Designing a minibinder against a cyanobacterial calcium-binding protein

A surface made of short strands and glycine-rich loops poses a chemical problem: a partner must replace the water around exposed backbone groups while accommodating a mixture of hydrophobic and charged side chains. Our target, a calcium-binding protein from Cyanophyceae, presents such a site.

The target sequence is: MGGVTIDGKAGFDTIIGTNQNDSLTGGDGNDILTGGGGNDTLRGGTGYDRFNFNSASDGIDKIIDFNVNEDIIAISAQGFGSTDFLAGSTISADQFRIGTGAGDASDRFIYNQKTGALFFDADGIGGAAQVKIATLSTGLAMTNSNIHVF

The starting minibinder has 87 residues: DWVLDLDGDFIIIVIRLDDGLAAILEFQDDASAVPFIAEDDDDGPKIVAVLPDASADDLTATVSDDGRTLTARRGDREITMRMRRLD

Here is the predicted structure of the unmutated complex.
Amino acid sequence: MGGVTIDGKAGFDTIIGTNQNDSLTGGDGNDILTGGGGNDTLRGGTGYDRFNFNSASDGIDKIIDFNVNEDIIAISAQGFGSTDFLAGSTISADQFRIGTGAGDASDRFIYNQKTGALFFDADGIGGAAQVKIATLSTGLAMTNSNIHVF
Amino acid sequence: DWVLDLDGDFIIIVIRLDDGLAAILEFQDDASAVPFIAEDDDDGPKIVAVLPDASADDLTATVSDDGRTLTARRGDREITMRMRRLD
């Protein structure tokens, strides 16, 4: 069985997809999209949009139109490691790196500007392998301020 | 694949079933829910059950004659959902 395609059109919409490969569009307005499990295609549209990730093991989502000036990626403190992240805050600058992998033990999220890949690394340069959680556009001026915790 | 086109300010949570879909449709900033079940039909998905929260005084949900459009109303707010098969 396949996933669903959901188009929210206009308005303030919250869309939580299935555990299959879904296609979710927020449209106009400030929207909240959660792909769920599977490899989802997410499009925020216009406005200030939020892309929720409940855990690093929920597949790899493609975010077609992430806008660093308007949109955020929100990760679950519980799902990503409650000892590293404080719900209600942004991740710290020490926890974010632009590169191909972690550079030190404090890095947790790595954005590869050349490929668009977003990775989570549970212990930075430690023994745990990084896990791809999303593909964004290439060349984004991402910072730690684009990743929030809930 | 099924396509859900929605209009209005909504929350939707969708679970894919073997032969259908279960979902909860809600108004933004409101706890009033409209759960529904849809199943495959010869011409596309068809809503077969809708159970709006009876304790919400002004919440209504109607399904079109063809079973493919759900309209939920609460006060002056409205959500319309149209279902179809991806062509």

All structures and binding outcomes here are computed predictions, and none comes from an experiment.

At the start, two binder strands pair with the target. In the first, Trp2, Leu4 and Leu6 form backbone hydrogen bonds along target Thr5 and Asp7. In the second, Phe10, Ile12 and Val14 do so along target Thr14 and Ile16. Each variant is built on the best design so far, called the working design, and compared with it.

We begin with W2P+I12L, which is predicted to impair binding severely. Beforehand, binder Trp2 pairs with target Thr5, while binder Ile12 pairs with target Thr14 and Ile16 and rests against Ile15. The variant has no reliable modelled placement, so we cannot trace the loss to a particular contact or edit. The starting design stays.

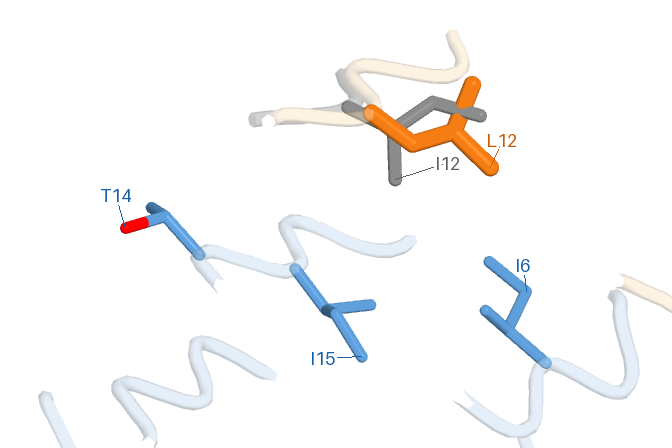
Binder edit I12L, with the old side chain gray, the new one orange, and target Ile6, Thr14 and Ile15 blue. Only one of the repeated predictions is pictured each time, with dashes for its possible hydrogen bonds; the text goes by what most predictions agree on, which may be fewer bonds.

The binder carrying D5E+D9N roughly matches the working design in predicted binding. Binder Glu5 keeps a negative charge near target Asp7, just as the aspartate does. Binder Asn9 preserves the hydrogen bond to the backbone of target Phe12 and removes a like charge beside Asp13. That apparent relief brings the pair no net benefit, and neither edit is kept.

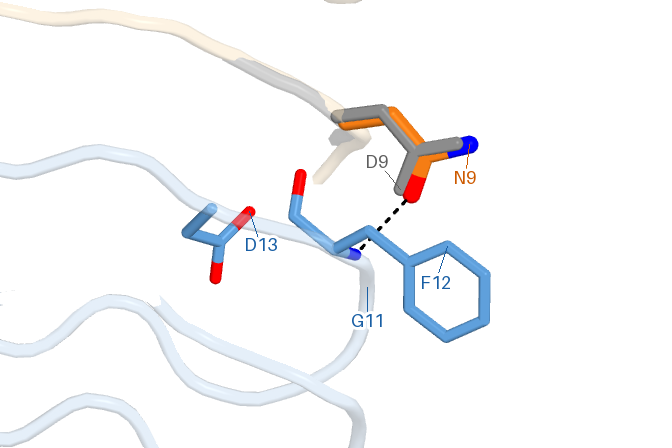
Binder edit D9N beside target Gly11, Phe12 and Asp13.

For I11T+I15E, the computed comparison comes out better. Binder Thr11 lies against target Thr14 as the isoleucine does, and binder position 15 only grazes target Thr18 either way. Binder Gln28 loses its hydrogen bond to target Thr14. Polar side chains may suit these strand positions, but the contacts do not explain the gain. Both edits enter the working design.

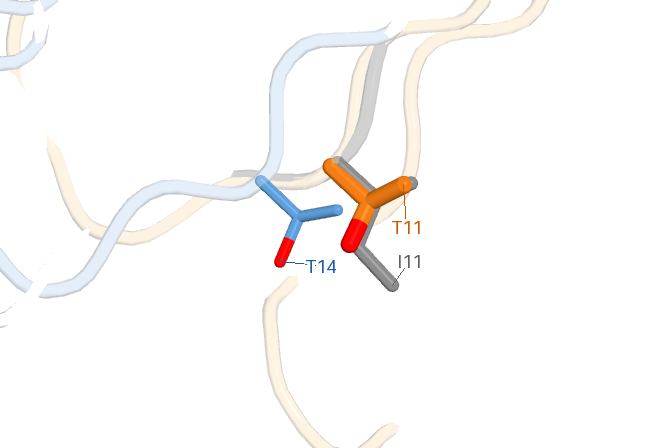
Binder edit I11T next to target Thr14.

The I12L+D18P variant keeps about the same predicted affinity. Binder Leu12 retains the backbone bonds to target Thr14 and Ile16, while its side chain trades target Ile15 for Ile6, plausibly an even exchange of hydrophobic partners. Binder loop position 18 stays at the fringe of target Met1. The working design is unchanged.

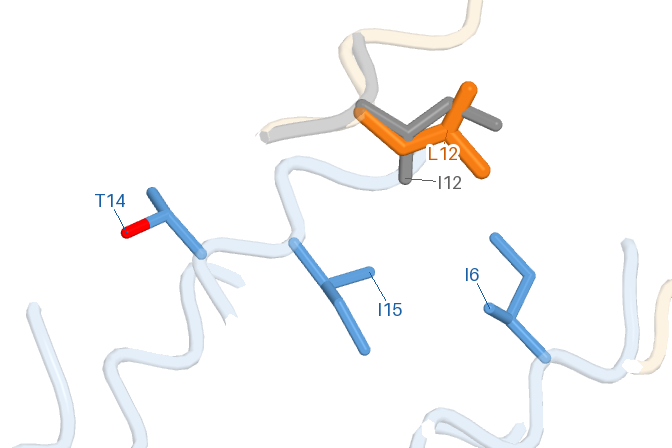
Binder edit I12L among target Ile6, Thr14 and Ile15.

The prediction for L4I+I12V is a large loss. Binder Ile4 keeps its backbone bonds and adds contact with target Ile6, and binder Val12 keeps both its pairing and its contact with target Ile15. The contacts thus offer no clear cause. Altered branching at position 4 or reduced volume at 12 may worsen the fit. Both edits are dropped.

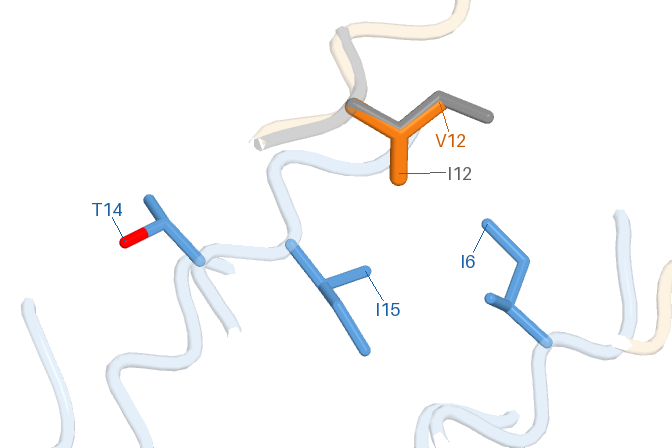
Binder edit I12V with target Ile6, Thr14 and Ile15.

In the modelled complex, F10Y+L86Y binds far less favorably and is set aside. Like the phenylalanine, binder Tyr10 sits against target Gly8, Asp13 and Ile15 and pairs with Thr14. Binder position 86 has no persistent target contact in either form. The added hydroxyl at 10 may be costly to bury, or Tyr86 may disturb the binder itself.

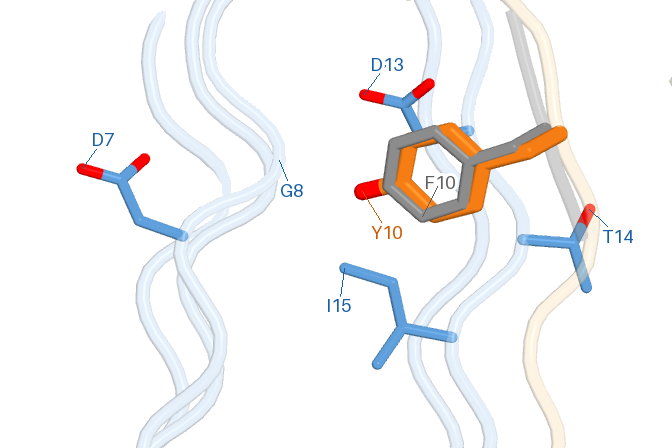
Binder edit F10Y near target Gly8, Asp13, Thr14 and Ile15.

Consider I12V+V14S, which is expected to impair binding greatly. In the working design, binder Ile12 touches target Ile15, and binder Val14 touches target Val4 and Thr18. Both edits remove hydrophobic bulk, and serine favors strands less than valine does. This may undermine the second strand, though the variant's placement is too uncertain to reveal new contacts. Neither edit is retained.

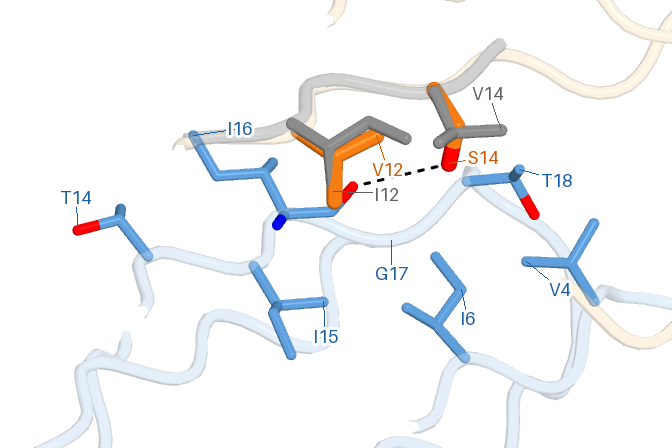
Binder edits V14S and I12V near target Val4, Ile15, Ile16 and Thr18.

With L6E+T11N, the binder falls far short of the working design in predicted binding. Binder Glu6 still pairs with target Asp7, and binder Asn11 adds a hydrogen bond to target Thr14. New packing elsewhere, including binder Leu4 against target Ile6, does not compensate. Replacing leucine with a carboxylate near an acidic target residue is a plausible cost. The pair is discarded.

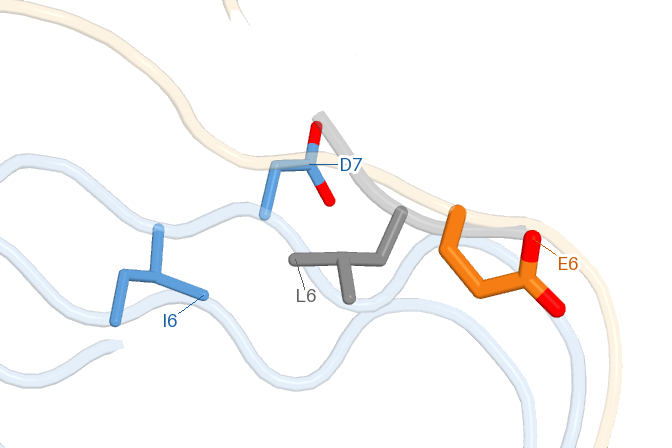
Binder edit L6E beside target Ile6 and Asp7.

Against the working design, V14T+D18E is computed to be worse. Binder Thr14 adds hydrogen bonds to the backbone of target Ile16 and Thr18 but gives up valine's packing against target Val4 and Thr18. Binder Glu18 loses a marginal contact with target Met1. Threonine and valine are similar in shape, suggesting that position 14 prefers a nonpolar surface. We keep neither edit.

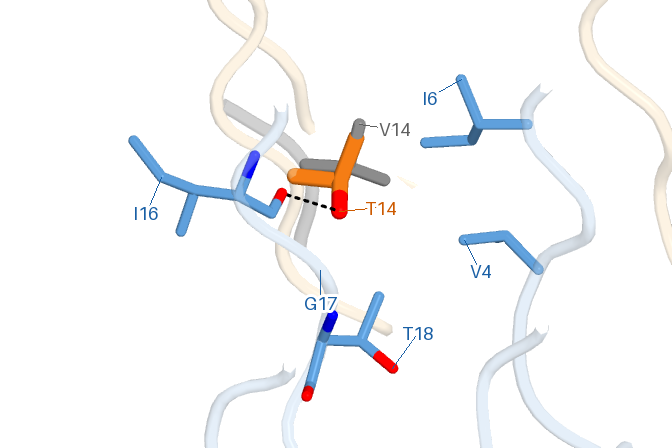
Binder edit V14T among target Val4, Ile16 and Thr18.

The D1P+L6D variant loses much of its predicted affinity and is dropped. Binder Pro1 gains contact with target Thr5, but binder Asp6 loses the backbone pairing with target Asp7 and only skims the following loop. Binder Val3 loses its packing and Leu4 its backbone bond with target Thr5. The first strand appears to come partly unzipped, perhaps through charge repulsion.

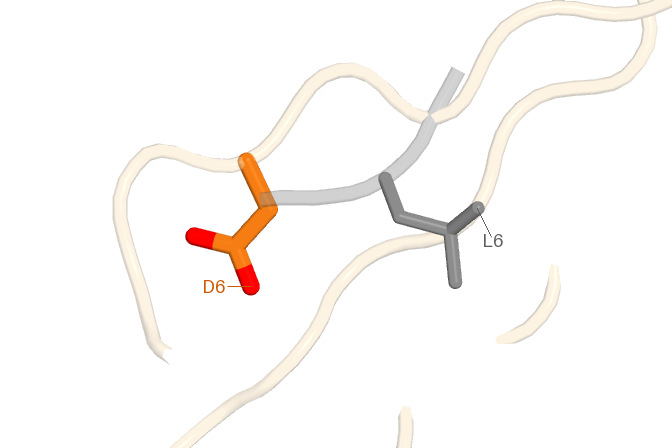
Binder edit L6D, with the old binder laid onto the new pose and no target residue close enough to draw.

For D5H+D18F, the predicted result is a loss. Binder His5 replaces the like-charge encounter with target Asp7 by a hydrogen bond and stays against target Lys9. Binder Phe18 hardly reaches target Met1. The contacts look improved and so do not explain the result, although an exposed phenylalanine could carry a cost. The working design stands.

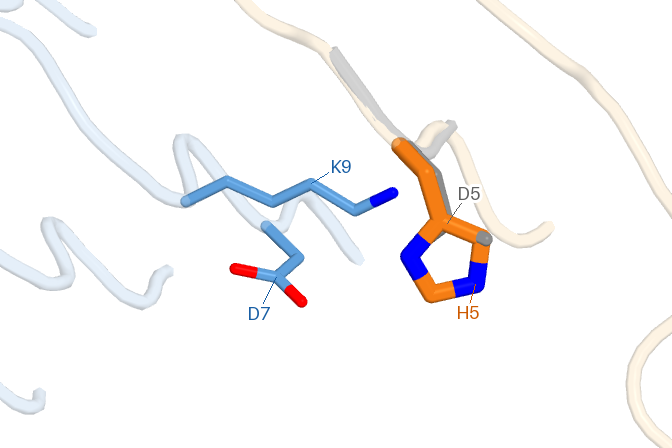
Binder edit D5H with target Asp7 and Lys9.

When modelled with the target, D18P+P35F binds more favorably. Binder Pro18 only brushes target Met1, and binder position 35 has no lasting target contact before or after. Elsewhere, binder Leu4 gains packing against target Val4 and Ile6, while binder Val14 leaves target Val4 and binder Trp2 loses its bond to target Thr5. The benefit may be indirect, through loop stiffness or internal packing. Both edits join the working design.

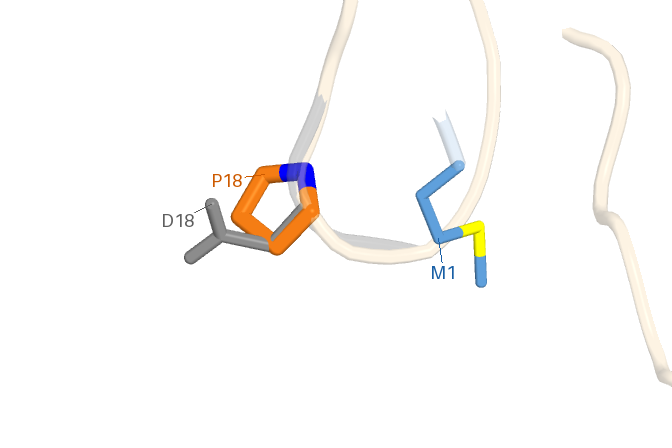
Binder edit D18P near target Met1.

W2P+I12L now returns, and it leaves predicted binding about where it is. Binder Trp2 here only grazes target Thr5, whereas Pro2 makes a backbone bond to it, which proline can do through its carbonyl. Binder Leu12 again swaps target Ile15 for Ile6, and binder Asp1 gains contacts with target Gly2 and Gly3. The pair is not kept, but its earlier large loss shows how much the surrounding sequence matters.

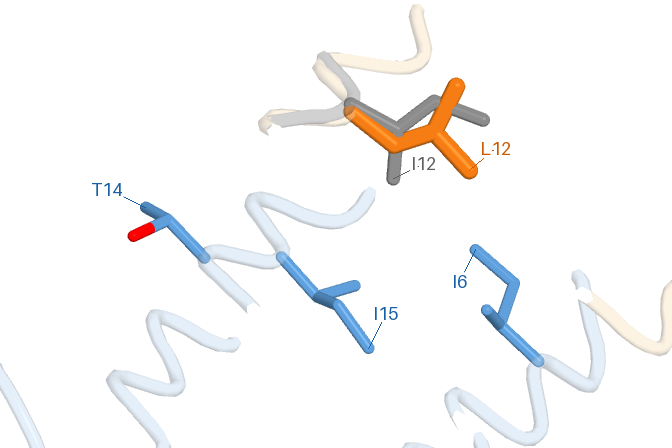
Binder edit I12L beside target Ile6, Thr14 and Ile15.

The binder bearing D5M+G8Y is predicted to underperform the working design by a wide margin. Binder Met5 removes the like charge near target Asp7 and still touches Lys9. Binder Tyr8 makes only glancing contact with target Ala10 and Asp13. Glycine permits turns that other residues resist, so its replacement may strain the binder's loop. Both edits are left behind.

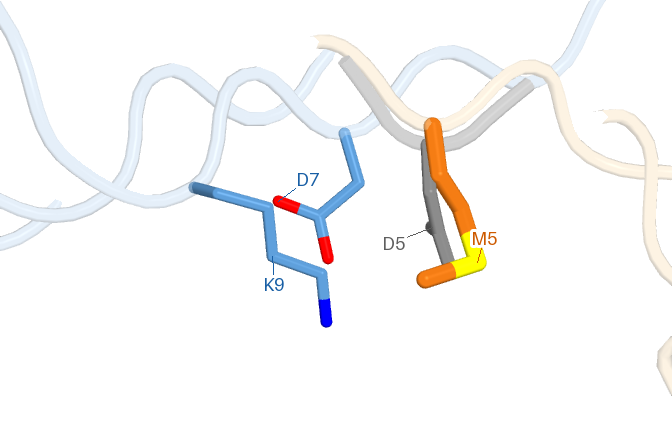
Binder edit D5M next to target Asp7 and Lys9.

The computed comparison for L6H+D19I comes out far worse. Binder His6 keeps the pairing with target Asp7 and reaches Gly8 and Asp13, while binder Phe10 loses contact with target Gly8 and Ile15. Binder position 19 remains without a stable target contact. Histidine may crowd the phenylalanine, and once more a polar residue seems a poor substitute for Leu6. The variant is discarded.

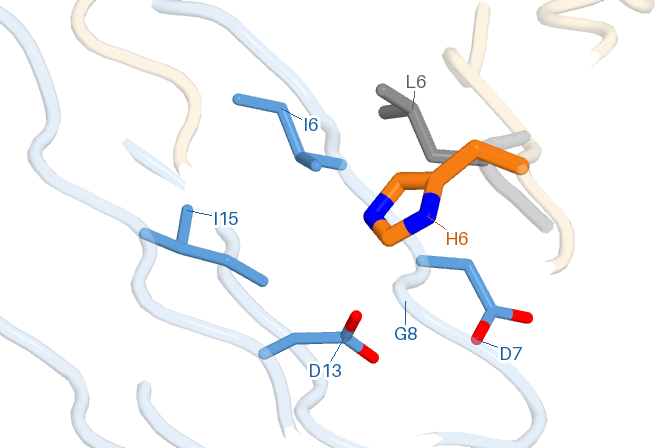
Binder edit L6H among target Asp7, Gly8, Asp13 and Ile15.

The L4Y+G8A variant suffers a large drop in predicted affinity. Binder Tyr4 retains its backbone bonds and contact with target Ile6 but loses target Val4, and binder Ala8 stays peripheral. A new salt bridge from binder Asp5 to target Lys9 does not rescue it. The ring may fit poorly, or the loop may need its glycine. Neither edit is kept.

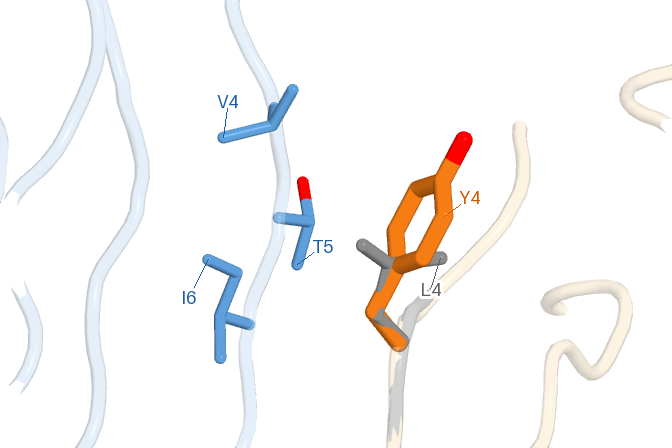
Binder edit L4Y with target Val4, Thr5 and Ile6.

The binding prediction for R16Q+P18A is a loss. Binder Gln16 still lies against target Met1, Thr18 and Gln20, but lacks arginine's hydrogen bonds to the backbone of target Met1, Gly2 and Gly3. Binder Ala18 loses proline's faint contact with target Met1. Arginine's reach and multiple donors probably matter, though a looser loop could contribute. The working design stays.

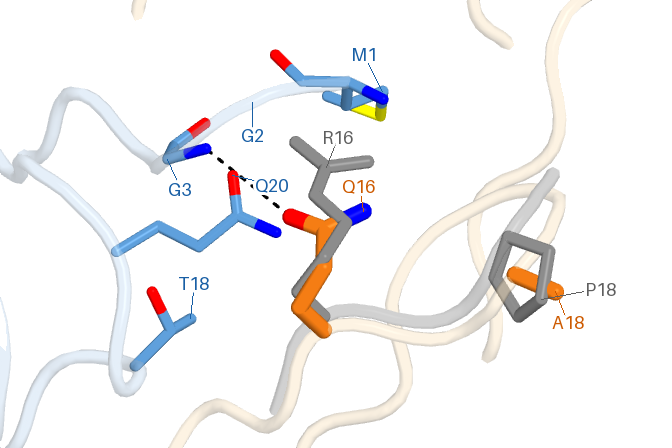
Binder edits R16Q and P18A near target Met1, Gly2, Gly3, Thr18 and Gln20.

In the calculations, V14Y+Q28W binds far less favorably and is set aside. Beforehand, binder Val14 pairs with target Ile16 and touches Thr18, while binder Gln28 bonds to the backbone of target Phe12. Large aromatic rings may obstruct this close approach, but there is no dependable model of the new complex to confirm it.

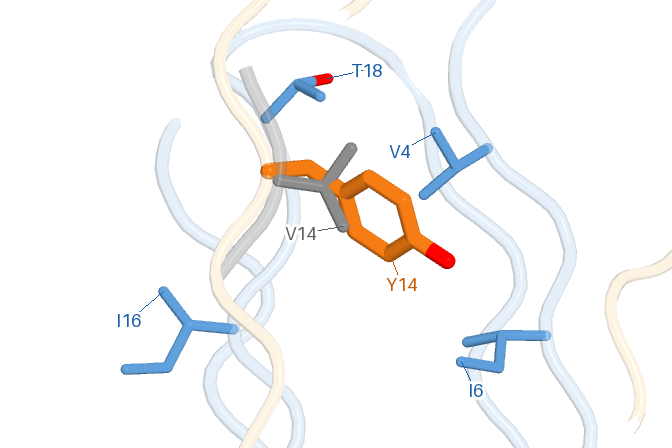
Binder edit V14Y among target Val4, Ile6, Ile16 and Thr18.

The best design overall carries I11T+I15E+D18P+P35F, has a confidently modelled interface, and is predicted to bind better than the start: DWVLDLDGDFTIIVERLPDGLAAILEFQDDASAVFFIAEDDDDGPKIVAVLPDASADDLTATVSDDGRTLTARRGDREITMRMRRLD

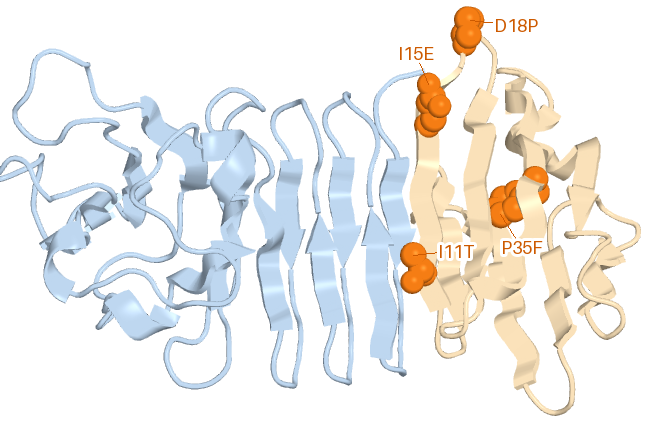
The final complex, with the target pale blue, the binder pale orange, and side chains that differ from the start as orange spheres.

For this target, the predictions favor two paired strands, with binder Leu4 and Leu6 along target Thr5 and Asp7, and binder Phe10, Ile12 and Val14 along target Thr14 and Ile16. These binder positions do best with closely fitted nonpolar side chains: leucine at 4 and 6, phenylalanine at 10, isoleucine or in some settings leucine at 12, and valine at 14. Around them, the favored binder has Arg16 bonding to the target's N-terminal backbone, polar residues at 9 and 28 bonding to the backbone of target Phe12, and glycine at 8. Binder Thr11 with Glu15, and Pro18 with Phe35, help as pairs without adding contacts of their own.

Because the edits come in pairs, single-position preferences remain inferences. With that caution, the predictions argue against polar residues at binder positions 6 and 14, valine at 12, isoleucine at 4, and tyrosine at 4, 8, 10 or 14. They also give little reason to trade hydrophobic fit for an extra hydrogen bond, or to expect a gain simply from removing a like charge.